Substitutions in a minibinder against 4-hydroxy-4-methyl-2-oxoglutarate aldolase

A tryptophan on a beta strand, with hydrophobic and charged residues around it, marks this site on 4-hydroxy-4-methyl-2-oxoglutarate aldolase from Alphaproteobacteria. An 86-residue minibinder meets it with a short strand and three helices. All structures and binding outcomes here are computational estimates, and none has been measured.

Target sequence: MTLPPQPPVVTADLYDLHHDRVEVIDLQFRCFGRPASFFGPFATLQVLEDHTPVLEWLSTPGEGRVLAVDAGGSLRVGVMGDRLAGIGVANGWRGIVIAGAVRDSTGIDVLDFGVRALGTTARRGWSPNHSTSGGLLQIGGAEVRNGDWVYADREPLPLG

Starting binder: SGMLVVRPDGLGSDNPVPDIQLFIDQLLDVDPNISKELLLEYFHELLKALGFSKEEIEKKEKIFLENVDKIIEDWKKKKAEMAKNN

The predicted pose of the binder on its target:
Amino acid sequence: MTLPPQPPVVTADLYDLHHDRVEVIDLQFRCFGRPASFFGPFATLQVLEDHTPVLEWLSTPGEGRVLAVDAGGSLRVGVMGDRLAGIGVANGWRGIVIAGAVRDSTGIDVLDFGVRALGTTARRGWSPNHSTSGGLLQIGGAEVRNGDWVYADREPLPLG
Amino acid sequence: SGMLVVRPDGLGSDNPVPDIQLFIDQLLDVDPNISKELLLEYFHELLKALGFSKEEIEKKEKIFLENVDKIIEDWKKKKAEMAKNN
Repeated sequence: MTLPPQPPVVTADLYDLHHDRVEVIDLQFRCFGRPASFFGPFATLQVLEDHTPVLEWLSTPGEGRVLAVDAGGSLRVGVMGDRLAGIGVANGWRGIVIAGAVRDSTGIDVLDFGVRALGTTARRGWSPNHSTSGGLLQIGGAEVRNGDWVYADREPLPLG
Repeated sequence: SGMLVVRPDGLGSDNPVPDIQLFIDQLLDVDPNISKELLLEYFHELLKALGFSKEEIEKKEKIFLENVDKIIEDWKKKKAEMAKNN
């Protein structure tokens, strides 16, 4: 299903209006993908040095969701690259938030897919590991539940 | 960059509905002069993307329209109060 364009998000303005009921994810994410901002309901996933659960989830109908991936904050192994991100776009995922690392960021950056990750690495996983979906995550000091909504933006570019 | 997490309408909901007040506030923060017609268009497209049926969309849009004027007025009051306290 082709996703419609989204209106922009300015998280500082939303926080100022709703600070008593929003949680802030206190991590310094790097921004990848073409959208400067995105929002949608989370699907939650916990993985351990293994991209294959991410592939499996992005291969299902996204229905405008954002996949929240707790990869333990590790930058050692990338759990998504440009190929998986492209599958997510094709299946109607709005984006992905990874407490962990991605691969092939140049290929990710050309996609209409909102990506936030802590860093990049060349390394992939070679063996499947246990994963958990639909659970409660702790990301950057915030509780992230399946079905919670994320609102993400990018810092404005410096004025020239 | 910022990243906020917001609980949906309904506790621990299996139904990932957008918070109408937060959605309208978001759009007003970006375009204070946005028309109600365009607000509804964005909401309609969001509900379609989330996979709701035609009947569910009509029901949710009725609630949206019943509340949109109050939410816009409340947004204006909040913005005016924040400007006074700066």

Every substitution is in the binder. Each candidate is built on and compared with the baseline, the best design so far.

Q: What do V5K/L22M, in the strand and first helix, do to the starting design?

A: Predicted binding is about unchanged, so the baseline stays. Lys5 keeps valine's contacts and adds salt bridges to target Glu23 and Asp148, while Met22 touches the same residues as leucine. The cost of desolvating the charges may offset the new pairing.

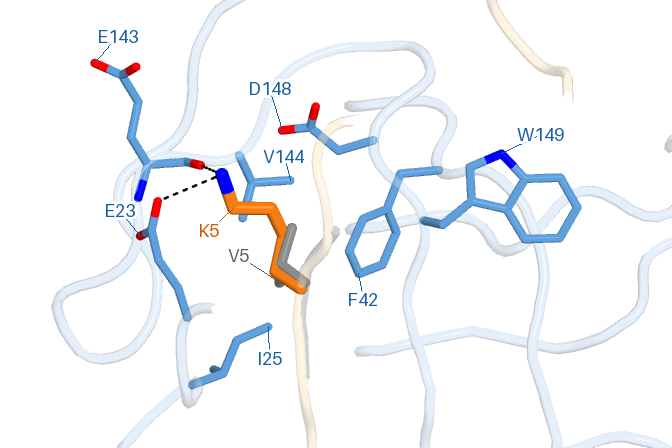
V5K near target Glu23, Ile25 and Asp148, with the old side chain gray, the new one orange and target residues blue. In every panel, a dashed line is a polar contact in that particular model; the description keeps to bonds found in a majority of the models.

Q: How does V68I, in the third helix, fare?

A: It is a poorer predicted binder. Neither side chain stays in touch with the target, and small contact changes elsewhere offer no clear explanation.

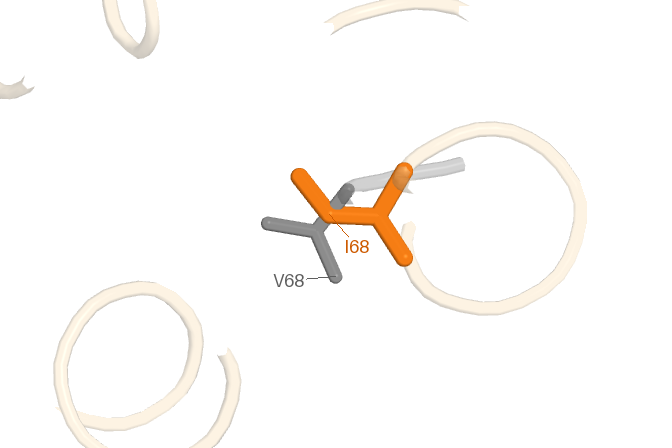
V68I, with no target residue near enough to draw.

Q: What follows from G2H, at the start of the strand?

A: The candidate is about level with the baseline. His2 retains the backbone pairing with target Asp153, though another hydrogen bond to that residue goes. There seems to be room for a side chain but little reward.

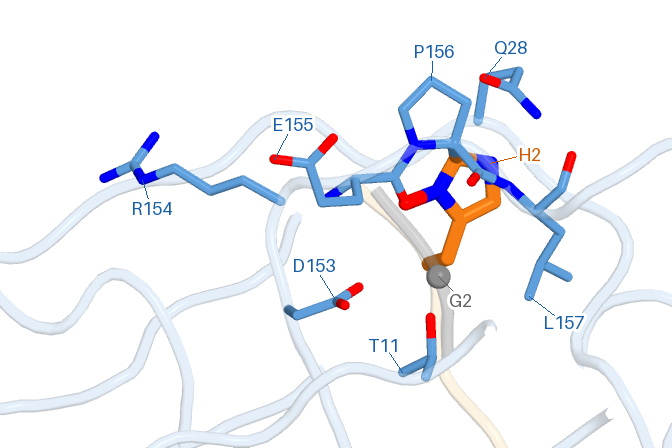
G2H near target Thr11, Asp153 and Arg154.

Q: How does S1R/M3F, at the amino terminus, compare?

A: The pair makes a poorer predicted binder. Arg1 gains backbone hydrogen bonds to target Asp153 and Arg154, and Phe3 occupies methionine's pocket among target Ile25, Phe29, Val97 and Val150. A rigid ring may fit less well than a flexible chain, but neither substitution is tested alone.

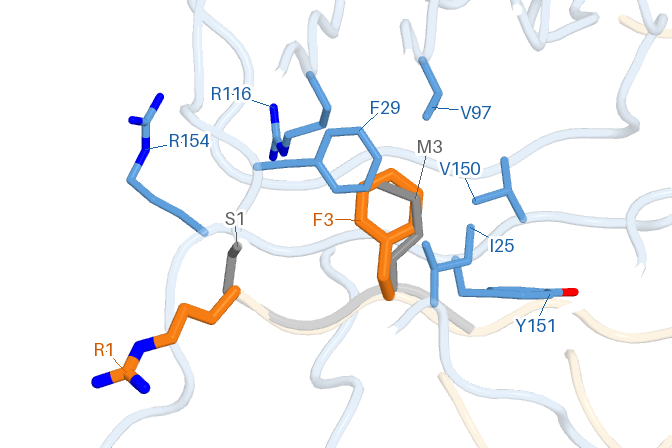
S1R/M3F with target Ile25, Phe29, Val97, Val150 and Arg154.

Q: What is the effect of D29Y, in the first helix?

A: A poorer predicted binder results. Tyr29 removes a like-charge approach to target Asp13 and reaches Leu17, but binder Leu4 and Gln26 lose packing against target Tyr15 and Leu14, respectively. Accommodating the ring may cost more than the charge relief returns.

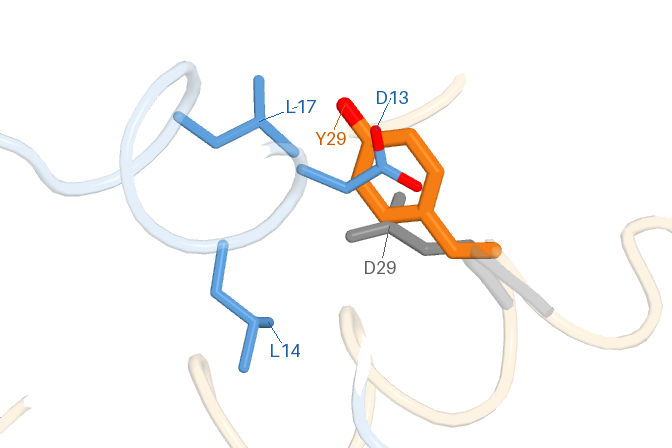
D29Y beside target Asp13, Leu14 and Leu17.

Q: Does V6L, in the strand, change the prediction?

A: Hardly at all, and it is not kept. Leu6 preserves the backbone bond to target Trp149 and packing against Val22, while exchanging Tyr151 for Arg21, apparently an even trade.

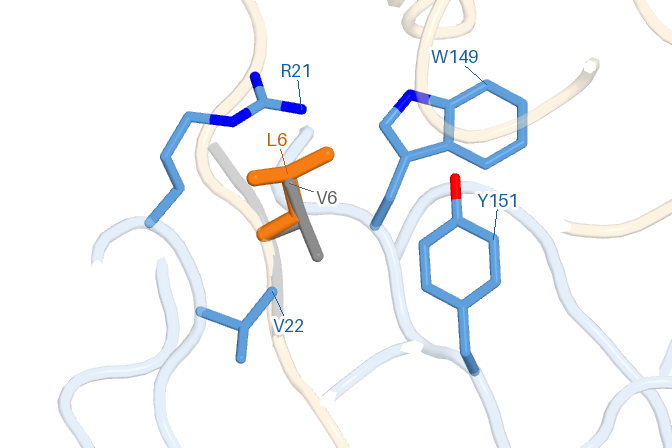
V6L among target Arg21, Val22, Trp149 and Tyr151.

Q: What happens with Q26M/L50M, in the first and second helices?

A: This is a far better predicted binder and becomes the baseline. Gln26 had bonded to the backbone of target Pro8 and touched Leu14 and Phe39; Met26 lies against target Leu14, His18, Val22 and Tyr151. Position 50 moves from target Pro41 and Trp149 to Gly147, and as the binder shifts, its Phe23 meets Trp149. Methionine plausibly suits the largely nonpolar patch better than a polar amide, although the two substitutions cannot be credited separately.

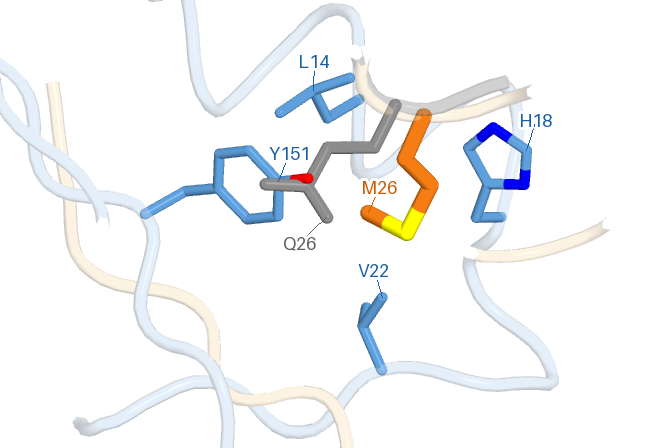
Q26M, with the old binder laid onto the new pose, near target Leu14, His18, Val22 and Tyr151.

Q: With both methionines carried forward, what does P8Y do in the loop after the strand?

A: It gives a comparable predicted binder, and proline stays. Pro8 only grazes target Gly147, whereas Tyr8 rests on Trp149 and hydrogen-bonds to Tyr151. Losses elsewhere, including binder Met26 against target Val22, may cancel the gain.

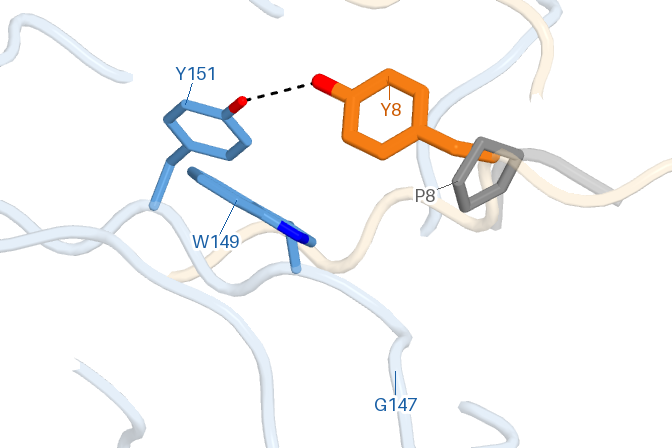
P8Y near target Gly147, Trp149 and Tyr151.

Q: How does L4K, in the middle of the strand, turn out?

A: The candidate is a poorer predicted binder. Lys4 keeps the backbone bond to target Tyr151 and most of leucine's packing but loses Leu14. A charge is probably unwelcome among target Tyr15, Val22 and Val24.

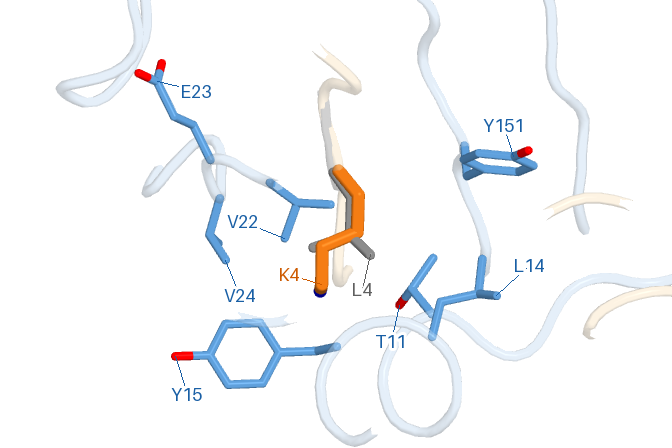
L4K among target Leu14, Tyr15, Val22 and Val24.

Q: What comes of D19Y/Y42V, in the first and second helices?

A: Together they give a far poorer predicted binder. Asp19's salt bridge to target Arg21 gives way to a glancing touch, and Val42 keeps target Phe39 but no longer reaches Trp149. Either loss could be responsible.

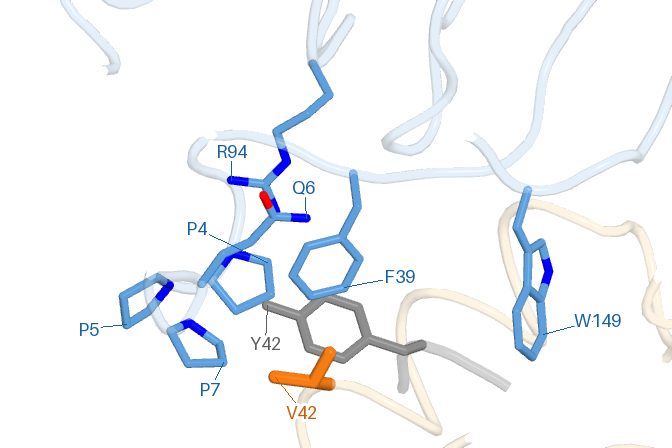
Y42V near target Phe39 and Trp149.

Q: Where does V5A, in the strand, leave the design?

A: It leaves a poorer predicted binder. Ala5 holds the backbone bond to target Glu23 and still touches Ile25, but loses Asp148, and the binder shifts. Since lysine was tolerated earlier alongside L22M, this position may need more reach than a methyl group offers.

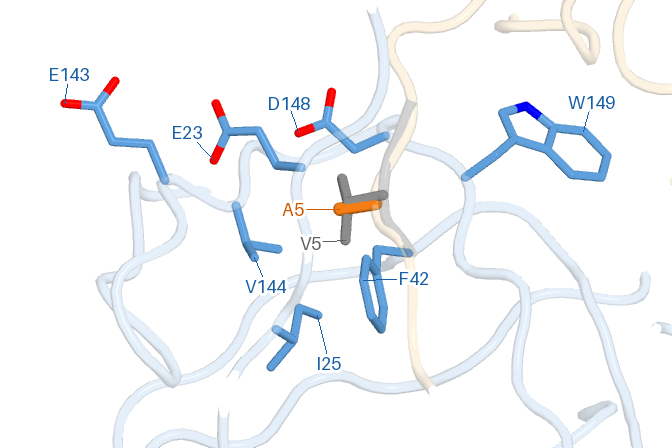
V5A near target Glu23, Ile25 and Asp148.

Q: How does V6F/L22W, in the strand and first helix, perform?

A: It is a much poorer predicted binder. Phe6 adds packing against target Trp149 and Tyr151, but Trp22 loses target His18, and binder Arg7 loses its salt bridge to target Asp148. One or both rings may crowd the interface.

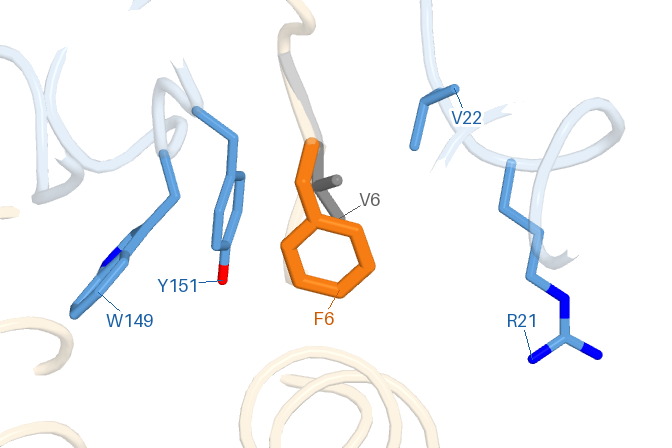
V6F among target Arg21, Val22, Trp149 and Tyr151.

Q: What about G2D/E45K, in the strand and second helix?

A: The result is a far poorer predicted binder. Asp2 keeps its backbone pairing but sets a negative charge beside target Asp153, while Lys45 touches target Glu63 as glutamate did. Histidine was tolerated at position 2, so repulsion seems likelier than size as a cause, though E45K may contribute.

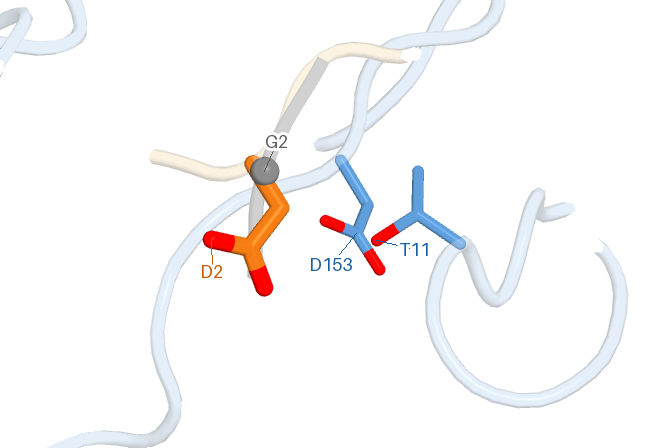
G2D beside target Thr11 and Asp153.

Q: What does D9R do in the loop after the strand?

A: It yields a much poorer predicted binder. Asp9 forms a salt bridge with target Arg145, whereas Arg9 finds no lasting partner. Binder Arg7 also loses its packing against Arg145 and its bridge to Asp148, suggesting that the reversal unsettles a small charge network.

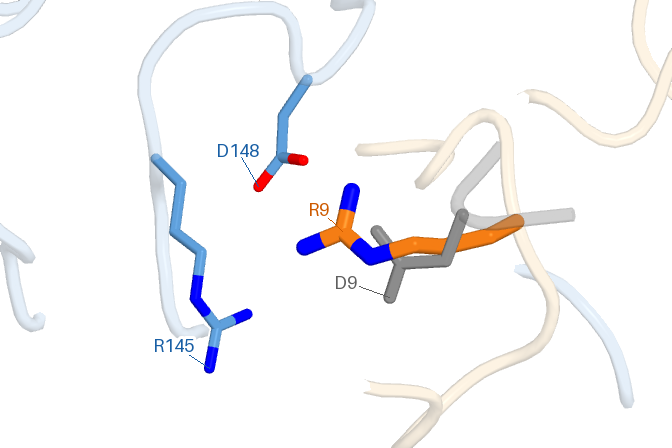
D9R near target Arg145 and Asp148.

Q: How does M82F, late in the third helix, compare?

A: This candidate is a far poorer predicted binder. Both side chains touch target Leu17, and although binder Met50 loses target Gly147, the contacts do not explain so large a drop.

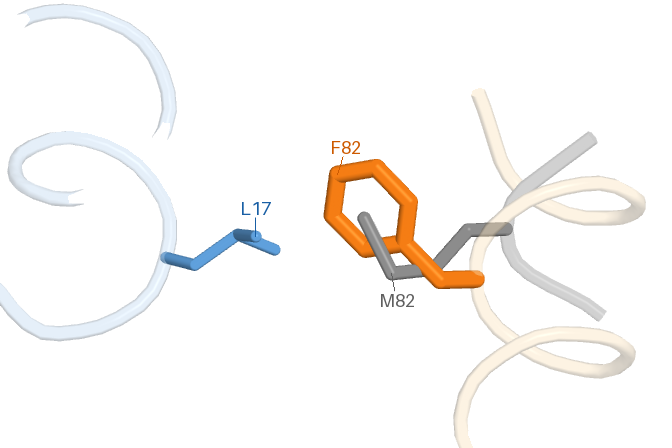
M82F beside target Leu17.

Q: What is the outcome of E45Q, in the second helix?

A: It gives a better predicted binder, which becomes the baseline. Gln45 lies against target Glu63 just as Glu45 did. With no new contact, a reasonable inference is that the neutral amide eases repulsion while keeping a similar shape. Lysine also removed the negative charge, but G2D may have masked its effect.

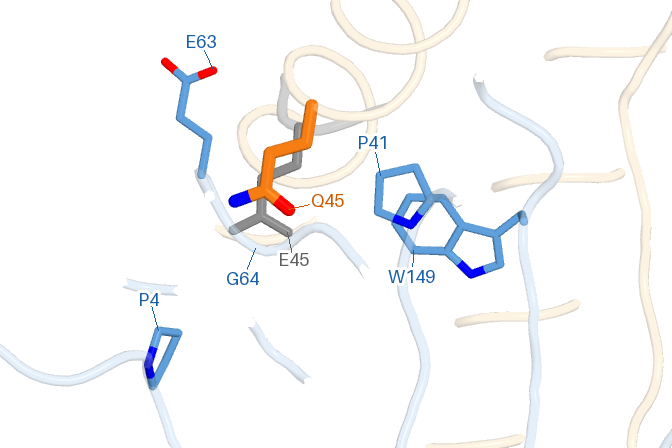
E45Q near target Pro41, Glu63 and Gly64.

Q: With Gln45 carried forward, how does F23W fare in the first helix?

A: It is a poorer predicted binder. Either ring contacts target Trp149, but with Trp23, binder Asp19 loses its salt bridge to target Arg21 and binder Leu4 loses target Val22. The larger indole may nudge the interface out of place.

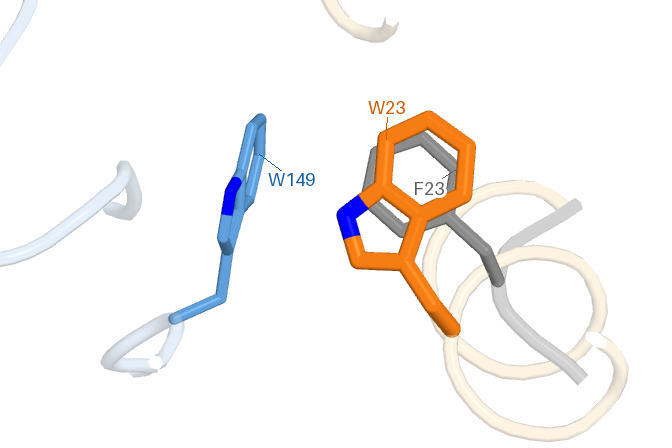
F23W beside target Trp149.

The best design overall carries Q26M/E45Q/L50M. It is a far better predicted binder than the start, and its interface is modelled with confidence.

Final binder: SGMLVVRPDGLGSDNPVPDIQLFIDMLLDVDPNISKELLLEYFHQLLKAMGFSKEEIEKKEKIFLENVDKIIEDWKKKKAEMAKNN

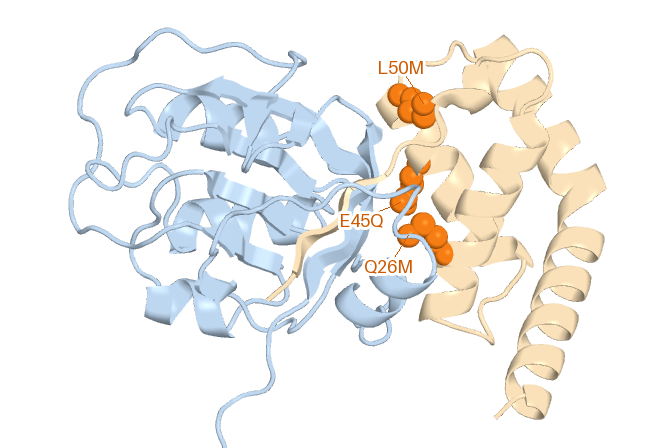
The final complex, with the target pale blue, the binder pale orange and side chains that differ from the start as orange spheres.

The predictions favor a binder strand, positions 2 to 6, whose backbone pairs with target Glu23 and Ile25 on one side and Trp149, Tyr151 and Asp153 on the other. Flexible Met3 and nonpolar Leu4 fill the adjoining pockets, and valine suffices at positions 5 and 6. On the helices, they favor Met26 against target His18, Val22 and Tyr151, in combination with Met50, and the aromatic Phe23 and Tyr42 against target Trp149.

Around this core, the favored designs have an acid at position 9 facing target Arg145, probably another at 19 facing target Arg21, and a neutral amide at 45 beside target Glu63. The predictions argue against lysine at 4, alanine at 5, arginine at 9, tryptophan at 23, isoleucine at 68, and the aromatic replacements tried at 29 and 82. Paired substitutions suggest, less firmly, avoiding an acid at 2 and bulky rings at 3, 6 and 22.